Substitutions in an antibody Fv designed against ribosomal protein bS20

The target was bS20, a protein of the small ribosomal subunit, from Xanthomonadaceae. Its site was a largely helical surface, rich in lysine and arginine, with exposed hydrophobic side chains among the positive charges.

Target sequence: MANIKSAKKRVKQTVVRNERNTAQRSMLRTAVKKVIKALSIKDIAGAETAFAVAQPILDRFSSRGLIHKNKAARHKSRLTARIKALKTA

Starting Fv: VH: QVQLVQSGAEVKKPGSSVKVSCKASGYTFSRYPIEWVRQAPGQGLEWMGIIDKFFEFDDYNQRFKGRVTITADESTSTAYMELSSLRSEDTAVYYCARALSPFDYFAGLWGQGTLVTVSS VL: DIVMTQTPLSLSVTPGQPASISCRSSQSLLSSGGINMLHWYLQKPGQSPQLLIYEGSNRASGVPDRFSGSGSGTDFTLKISRVEAEDVGVYYCMQSYNPQGTFGQGTKLEIK

Predicted complex (target, then binder):
Amino acid sequence: MANIKSAKKRVKQTVVRNERNTAQRSMLRTAVKKVIKALSIKDIAGAETAFAVAQPILDRFSSRGLIHKNKAARHKSRLTARIKALKTA
Amino acid sequence: QVQLVQSGAEVKKPGSSVKVSCKASGYTFSRYPIEWVRQAPGQGLEWMGIIDKFFEFDDYNQRFKGRVTITADESTSTAYMELSSLRSEDTAVYYCARALSPFDYFAGLWGQGTLVTVSS
Amino acid sequence: DIVMTQTPLSLSVTPGQPASISCRSSQSLLSSGGINMLHWYLQKPGQSPQLLIYEGSNRASGVPDRFSGSGSGTDFTLKISRVEAEDVGVYYCMQSYNPQGTFGQGTKLEIK
Repeated sequence: MANIKSAKKRVKQTVVRNERNTAQRSMLRTAVKKVIKALSIKDIAGAETAFAVAQPILDRFSSRGLIHKNKAARHKSRLTARIKALKTA
Repeated sequence: QVQLVQSGAEVKKPGSSVKVSCKASGYTFSRYPIEWVRQAPGQGLEWMGIIDKFFEFDDYNQRFKGRVTITADESTSTAYMELSSLRSEDTAVYYCARALSPFDYFAGLWGQGTLVTVSS
Repeated sequence: DIVMTQTPLSLSVTPGQPASISCRSSQSLLSSGGINMLHWYLQKPGQSPQLLIYEGSNRASGVPDRFSGSGSGTDFTLKISRVEAEDVGVYYCMQSYNPQGTFGQGTKLEIK
């Protein structure tokens, strides 16, 4: 009786966590895509604005374990470098 | 020299899938976006999608959403386009193309094309 | 979707004469950075497309100076000052303002 109730609770909690994690990963992908879209049309100011939105999302998801900290640092470094390259071109 | 060499022609049955490869050489593969464009016989060019491995970004023409998957393998410098649930209307030459520069999202260099024929 | 409309769809030109191809987009292709995200490609018979003009007016490497691009916003023109036999093929405009690029229908150029 108790083991069945614990298993049902654990399954329900897993489903809720997976749905939340999927929504959060989609939000991150959207934020990064906005930076890339601004870069693709050579919109420096738009890229900086979009990066200001994406950076805290990358940091938060890294601290929550949704993405590895090395991946988050790599994305931040690559996006920053690409924006800088456009500014000095 | 910078080159994009595509896999050979294929004949497929309706309902199957095809995976076309695009081997890059002469440059740093991961730094440049790769696009896929197709051309049905006697028709114009149709953009299919893009991958930018450097930023882990991809995007697709909505007409193909759910049927096309574009991937890239940095270790072999090869991009792939897979089209599933093939129909006779998918008979076309399929091109891969590299961006003109790492910052561009338009084709600068094209592969030789791969004819995919879908017939029963 | 950004719709790209080319005119004419077919063009027959006497060698040595000029040619002009128009491309219109359903919305402005002028970016906030002042760059027109409009490109021209040539596909010669039996060949892959090749880039001619990028970002409205820049000639790609190796493209002869008889090719020029002009226009801004929604209206663009490709001009060939003196058509040569090697210029035969289909010309496409293409927009990259959206990551989902779109091509015009193509303009077939033939020699009379």

Antibody residues carry the prefix H: for the heavy chain or L: for the light chain, and target residues have no prefix. Numbering runs sequentially along each chain and follows no antibody scheme. All structures and effects on binding were computed, not measured, and reflect a structure prediction model's assessment of the interface.

In the starting model, H:F54, H:F55 and H:F57 of CDR-H2 lay against the helices, while CDR-H3 reached between K42 and R82. CDR-L1 covered the stretch from I41 to D43, and CDR-L3 touched K37. Each step made one substitution in the template, meaning the best design up to that point.

Step 1 made L:S32F in CDR-L1, where the serine lay against D43 and formed a hydrogen bond with it. The substitution was predicted to be deleterious, and the starting design remained the template. The variant could not be placed on the target with confidence, so its contacts were unknown. A rigid aromatic ring may have been hard to accommodate beside a charged loop residue.

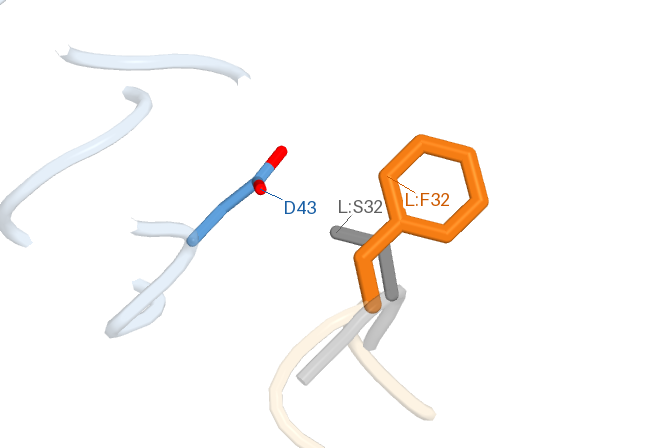
L:S32F beside D43, with the old side chain in gray, the new one in orange and the target in blue. These views use one predicted model apiece and draw its polar contacts as dashes; the discussion ignores those that don't recur across predictions.

Step 2, H:D104K, reversed the charge of a CDR-H3 aspartate that formed a salt bridge with K42. The predicted effect was neutral, and the aspartate was retained. The new lysine sat near the like charge of K42, the bridge from L:E55 to K42 disappeared, and H:F54 lost contact with R82. These changes looked unfavorable and did not explain the tolerance.

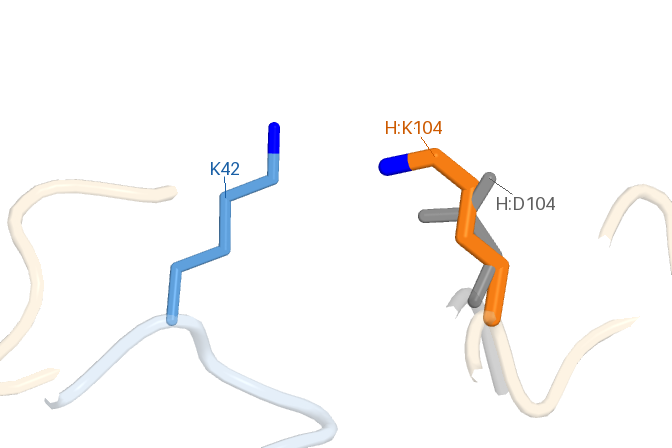
H:D104K beside target residue K42.

In step 3, H:F103I replaced the neighboring phenylalanine, which rested against K42 and R82. This was predicted to be beneficial, and the variant became the template. Isoleucine kept both partners and also reached L86, while R82 gained a salt bridge with H:D52 and a hydrogen bond with H:Y105. A smaller aliphatic side chain probably fitted here better than the ring, allowing nearby polar groups to settle around the arginine.

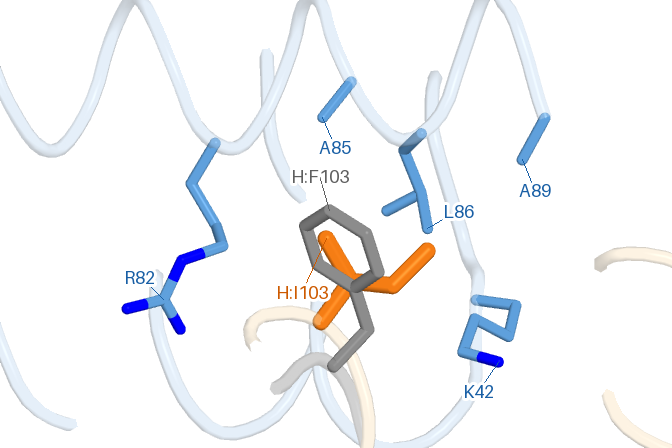
H:F103I among K42, R82, A85, L86 and A89.

Step 4 introduced H:Y105I at the tyrosine that touched I36 and S40 and was hydrogen-bonded to R82. It was predicted to be neutral and was not carried forward. Isoleucine retained only S40, the H:D52 bridge to R82 was lost, and H:I103 exchanged L86 for L39. The rearranged hydrophobic packing may have offset the missing polar contacts.

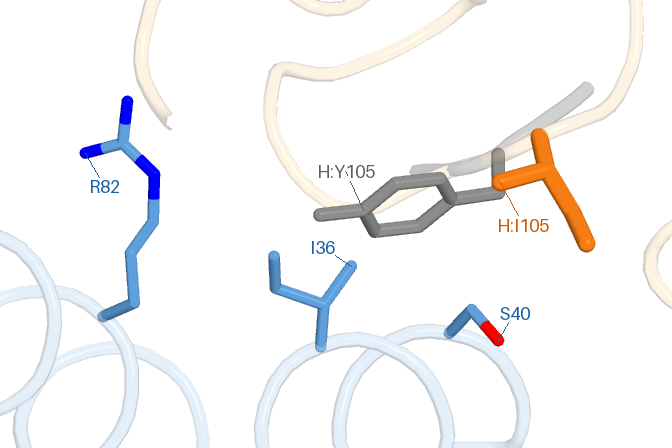
H:Y105I with I36, S40 and R82.

Step 5 tested H:I103L, exchanging the isoleucine that contacted K42, R82 and L86 for its isomer. The prediction was neutral, so isoleucine stayed. Leucine held on to R82 and met A85 in place of the other partners. Aliphatic character and size thus seemed to matter more than the position of the branch.

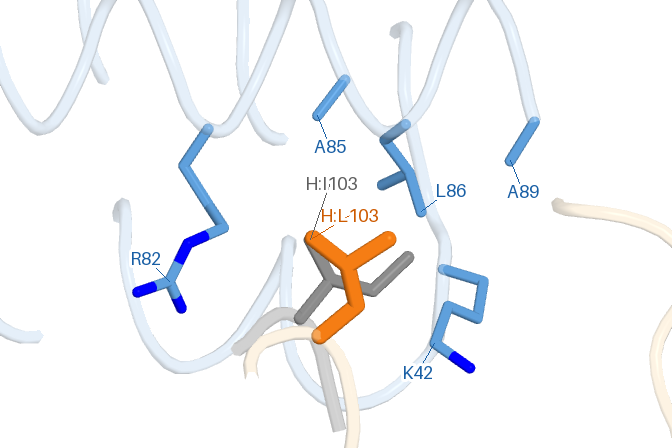
H:I103L among K42, R82, A85, L86 and A89.

Step 6 made L:P99L in CDR-L3, where proline touched only K37. The substitution was predicted to be beneficial and joined H:F103I in the template. Leucine extended along the helix to K33 and I36 as well as K37, and H:F55 gained contact with L39. Lysine has a hydrocarbon stem beneath its charged tip, so these lysines and I36 could together offer a nonpolar surface. The longer side chain probably covered more of it, although relief of proline's backbone constraint may also have helped.

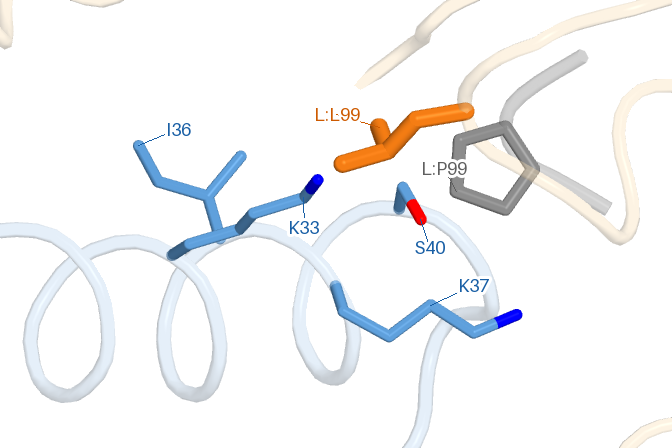
L:P99L with K33, I36, K37 and S40.

In step 7, H:F55L altered a CDR-H2 phenylalanine that nestled among I36, L39, R78, L79 and R82 and made a backbone hydrogen bond to H75. A beneficial effect was predicted, and the leucine was carried forward. It kept the hydrogen bond and the same neighbors except L39. Elsewhere, H:E56 lost its salt bridge with R74 and H:I103 lost contact with R82. The contacts alone did not account for the gain, but leucine may have fitted between the helices with less crowding.

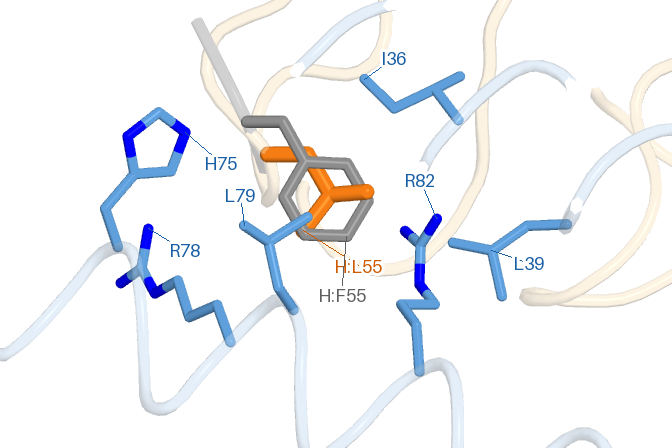
H:F55L among I36, L39, H75, R78, L79 and R82.

Step 8, L:G33S, added a side chain to a CDR-L1 glycine that only grazed I41, K42 and D43. It was predicted to be neutral, leaving the template unchanged. Serine formed hydrogen bonds with the backbone of I41 and K42, while H:F57 reached R29 and H:Y105 reached L39. Exposed hydrogen bonds largely replace bonds to water, which may be why they brought no clear advantage.

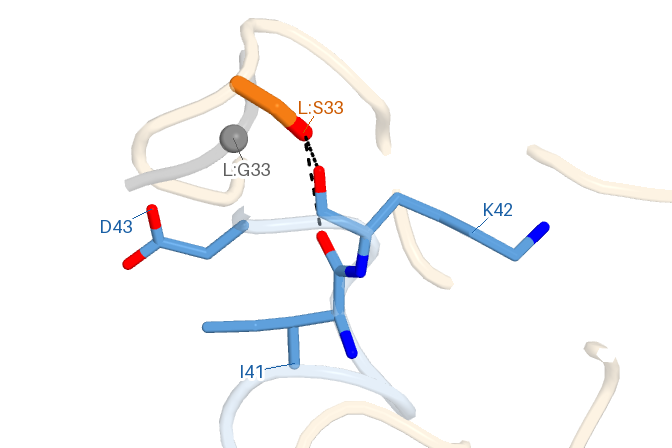
L:G33S beside I41, K42 and D43.

Step 9 made L:L99W at the leucine spanning K33, I36 and K37. The outcome was predicted to be neutral, and leucine was kept. Tryptophan covered the same residues. H:E56 regained its bridge with R74 and L:Y97 met I41, but H:D59 lost a bridge with K33. This surface appeared open enough to accept a large ring, with little to gain from the added bulk.

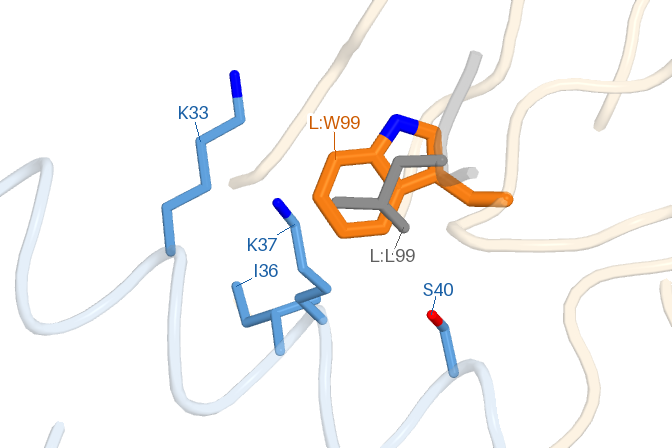
L:L99W with K33, I36, K37 and S40.

In step 10, H:E56Q removed the charge from a CDR-H2 glutamate paired with K71. The predicted effect was neutral, and the template kept glutamate. Glutamine gave up the salt bridge and lay against H75 instead. Either the bridge contributed little or the new contact roughly made up for it.

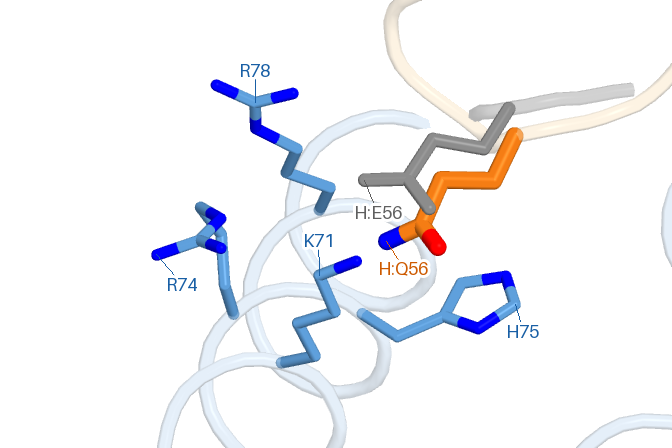
H:E56Q with K71, R74, H75 and R78.

Step 11 introduced H:P102E in CDR-H3, where the proline backbone accepted a hydrogen bond from R82. The substitution was predicted to be neutral and was set aside. Glutamate preserved that bond but formed no salt bridge. Because the interaction used the main chain, it probably depended little on the side chain, and an extra acid found no use even against this basic target.

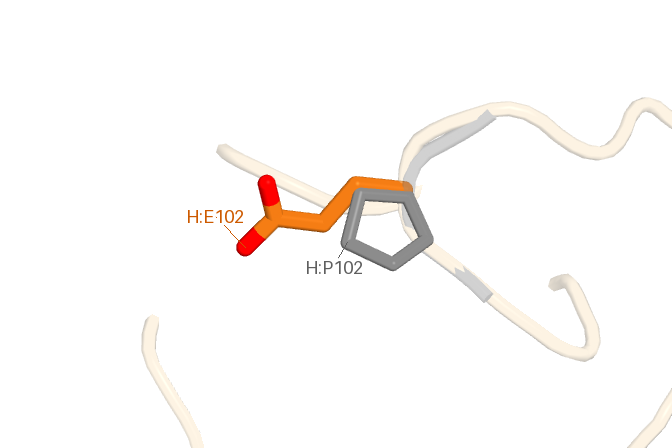
H:P102E, with no target residue near enough to be drawn.

Step 12 made L:S32R at the serine hydrogen-bonded to D43. The prediction was neutral, and serine remained. Arginine leaned against D43 without a hydrogen bond or salt bridge, despite their opposite charges. Its tolerance suggested that phenylalanine in step 1 had suffered from its rigid, nonpolar ring more than from removal of the hydroxyl, although the templates differed.

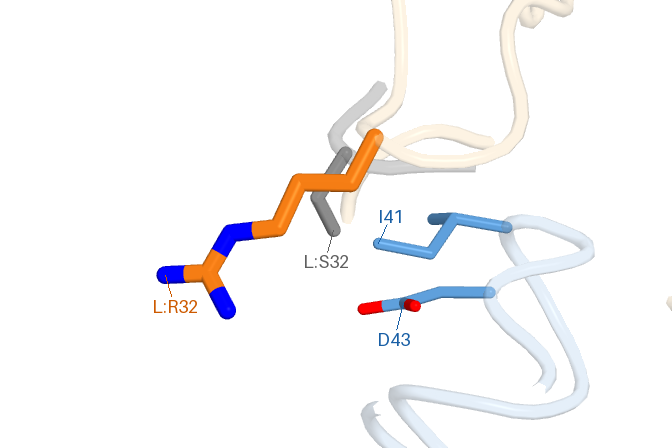
L:S32R beside I41 and D43.

In step 13, L:M37F replaced a CDR-L1 methionine in contact with I41. This was predicted to be neutral and was not adopted. Phenylalanine touched both I41 and K42, L:Y97 met I41, and H:Y105 met L39. However, L:S31 lost its hold on I41 and L:S32 lost its bond to D43, so gains and losses may have canceled.

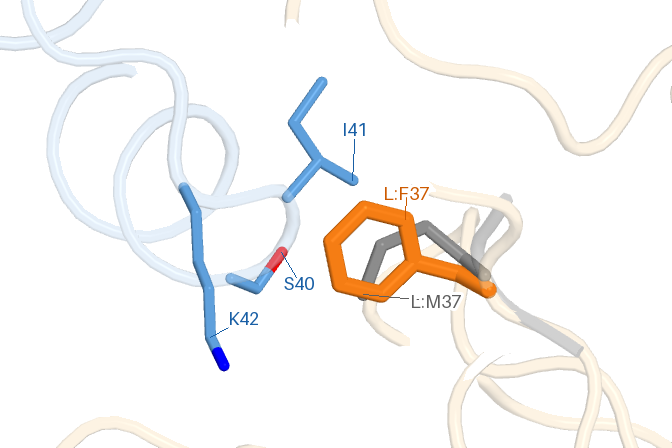
L:M37F with S40, I41 and K42.

Step 14, H:D59G, removed a CDR-H2 side chain that formed a salt bridge with K33. A neutral effect was predicted, and aspartate stayed in the template. Glycine made no persistent contact with the target, and L:L99 shifted from K33 to S40. As at H:E56, an individual salt bridge appeared dispensable.

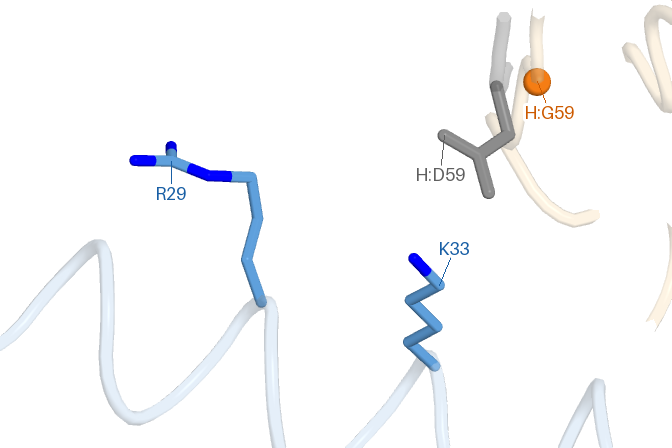
H:D59G with R29 and K33.

Step 15 tested L:Y97M in CDR-L3, where the tyrosine made a backbone hydrogen bond to K37. The substitution was predicted to be neutral, so tyrosine was retained. Methionine lacked that bond and only brushed I41, while L:L99 gained contact with S40. The position probably contributed little to the interface.

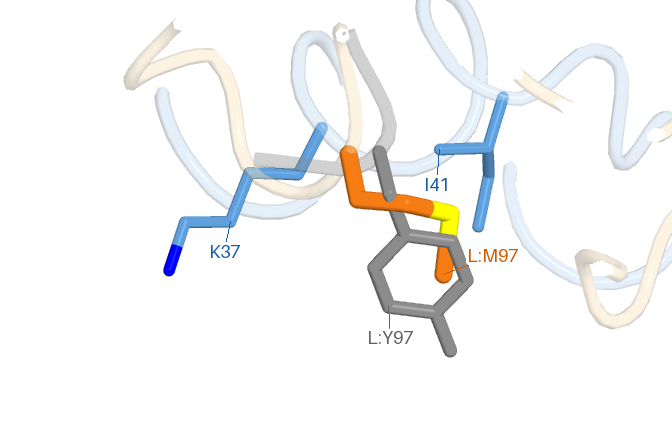
L:Y97M with K37 and I41.

In step 16, H:E56L put a hydrophobic residue in place of the glutamate bridged to K71. Its predicted effect was neutral, and the template was unchanged. Leucine rested against H75, as glutamine had. Acidic, amide and aliphatic side chains had fared alike, suggesting that this position did not require a charge.

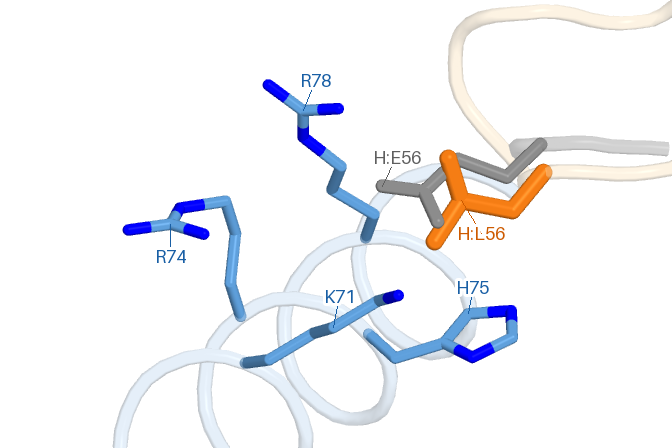
H:E56L with K71, R74, H75 and R78.

Step 17 made L:S31Y in CDR-L1, where serine touched I41 and was hydrogen-bonded to its backbone. The change was predicted to be neutral and was not kept. Tyrosine spread across I41, K42 and D43 and bonded to the backbone of K42. H:Y105 gained L39 and L:Y97 gained I41, but L:S32 lost its bond to D43. The loop seemed to have traded one arrangement for another of similar value.

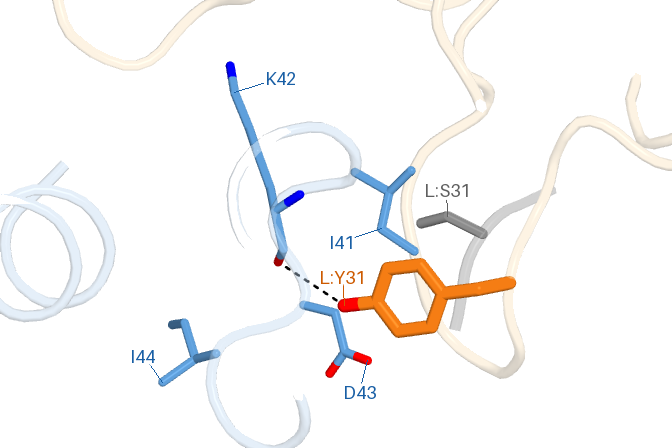
L:S31Y beside I41, K42, D43 and I44.

The best design of the series was therefore H:F103I/H:F55L/L:P99L. It ranked far above the starting Fv in the predictions, and its interface was modeled with confidence.

Final Fv: VH: QVQLVQSGAEVKKPGSSVKVSCKASGYTFSRYPIEWVRQAPGQGLEWMGIIDKFLEFDDYNQRFKGRVTITADESTSTAYMELSSLRSEDTAVYYCARALSPIDYFAGLWGQGTLVTVSS VL: DIVMTQTPLSLSVTPGQPASISCRSSQSLLSSGGINMLHWYLQKPGQSPQLLIYEGSNRASGVPDRFSGSGSGTDFTLKISRVEAEDVGVYYCMQSYNLQGTFGQGTKLEIK

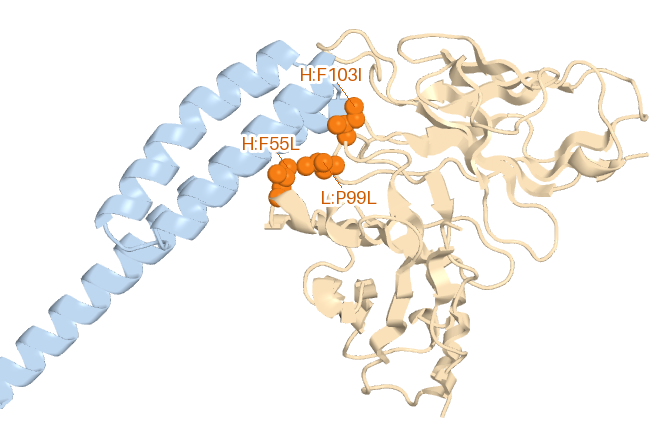
The final complex, with bS20 in pale blue, the Fv in pale orange and the side chains that differ from the start as orange spheres.

Despite the target's positive charge, the predictions favored well-fitted hydrophobic side chains at the positions that carried the gains. They preferred leucine to phenylalanine at H:55, among I36, L79, R78 and R82, and isoleucine or leucine at H:103, near A85 and L86. At L:99 they favored a nonpolar side chain long enough to span K33, I36 and K37, with tryptophan no better than leucine.

Around these positions, the favored model kept aromatic contacts from H:F54, H:F57 and H:Y105, hydrogen bonds to R82, and acidic partners for R29, K33, K42, K71 and R82. The salt bridges that were substituted directly each appeared dispensable, though their combined removal was not tested, and added bulk or hydrogen bonds in CDR-L1 brought no predicted gain. The choices to avoid, according to the predictions, were phenylalanine at H:55, H:103 or L:32, and proline at L:99.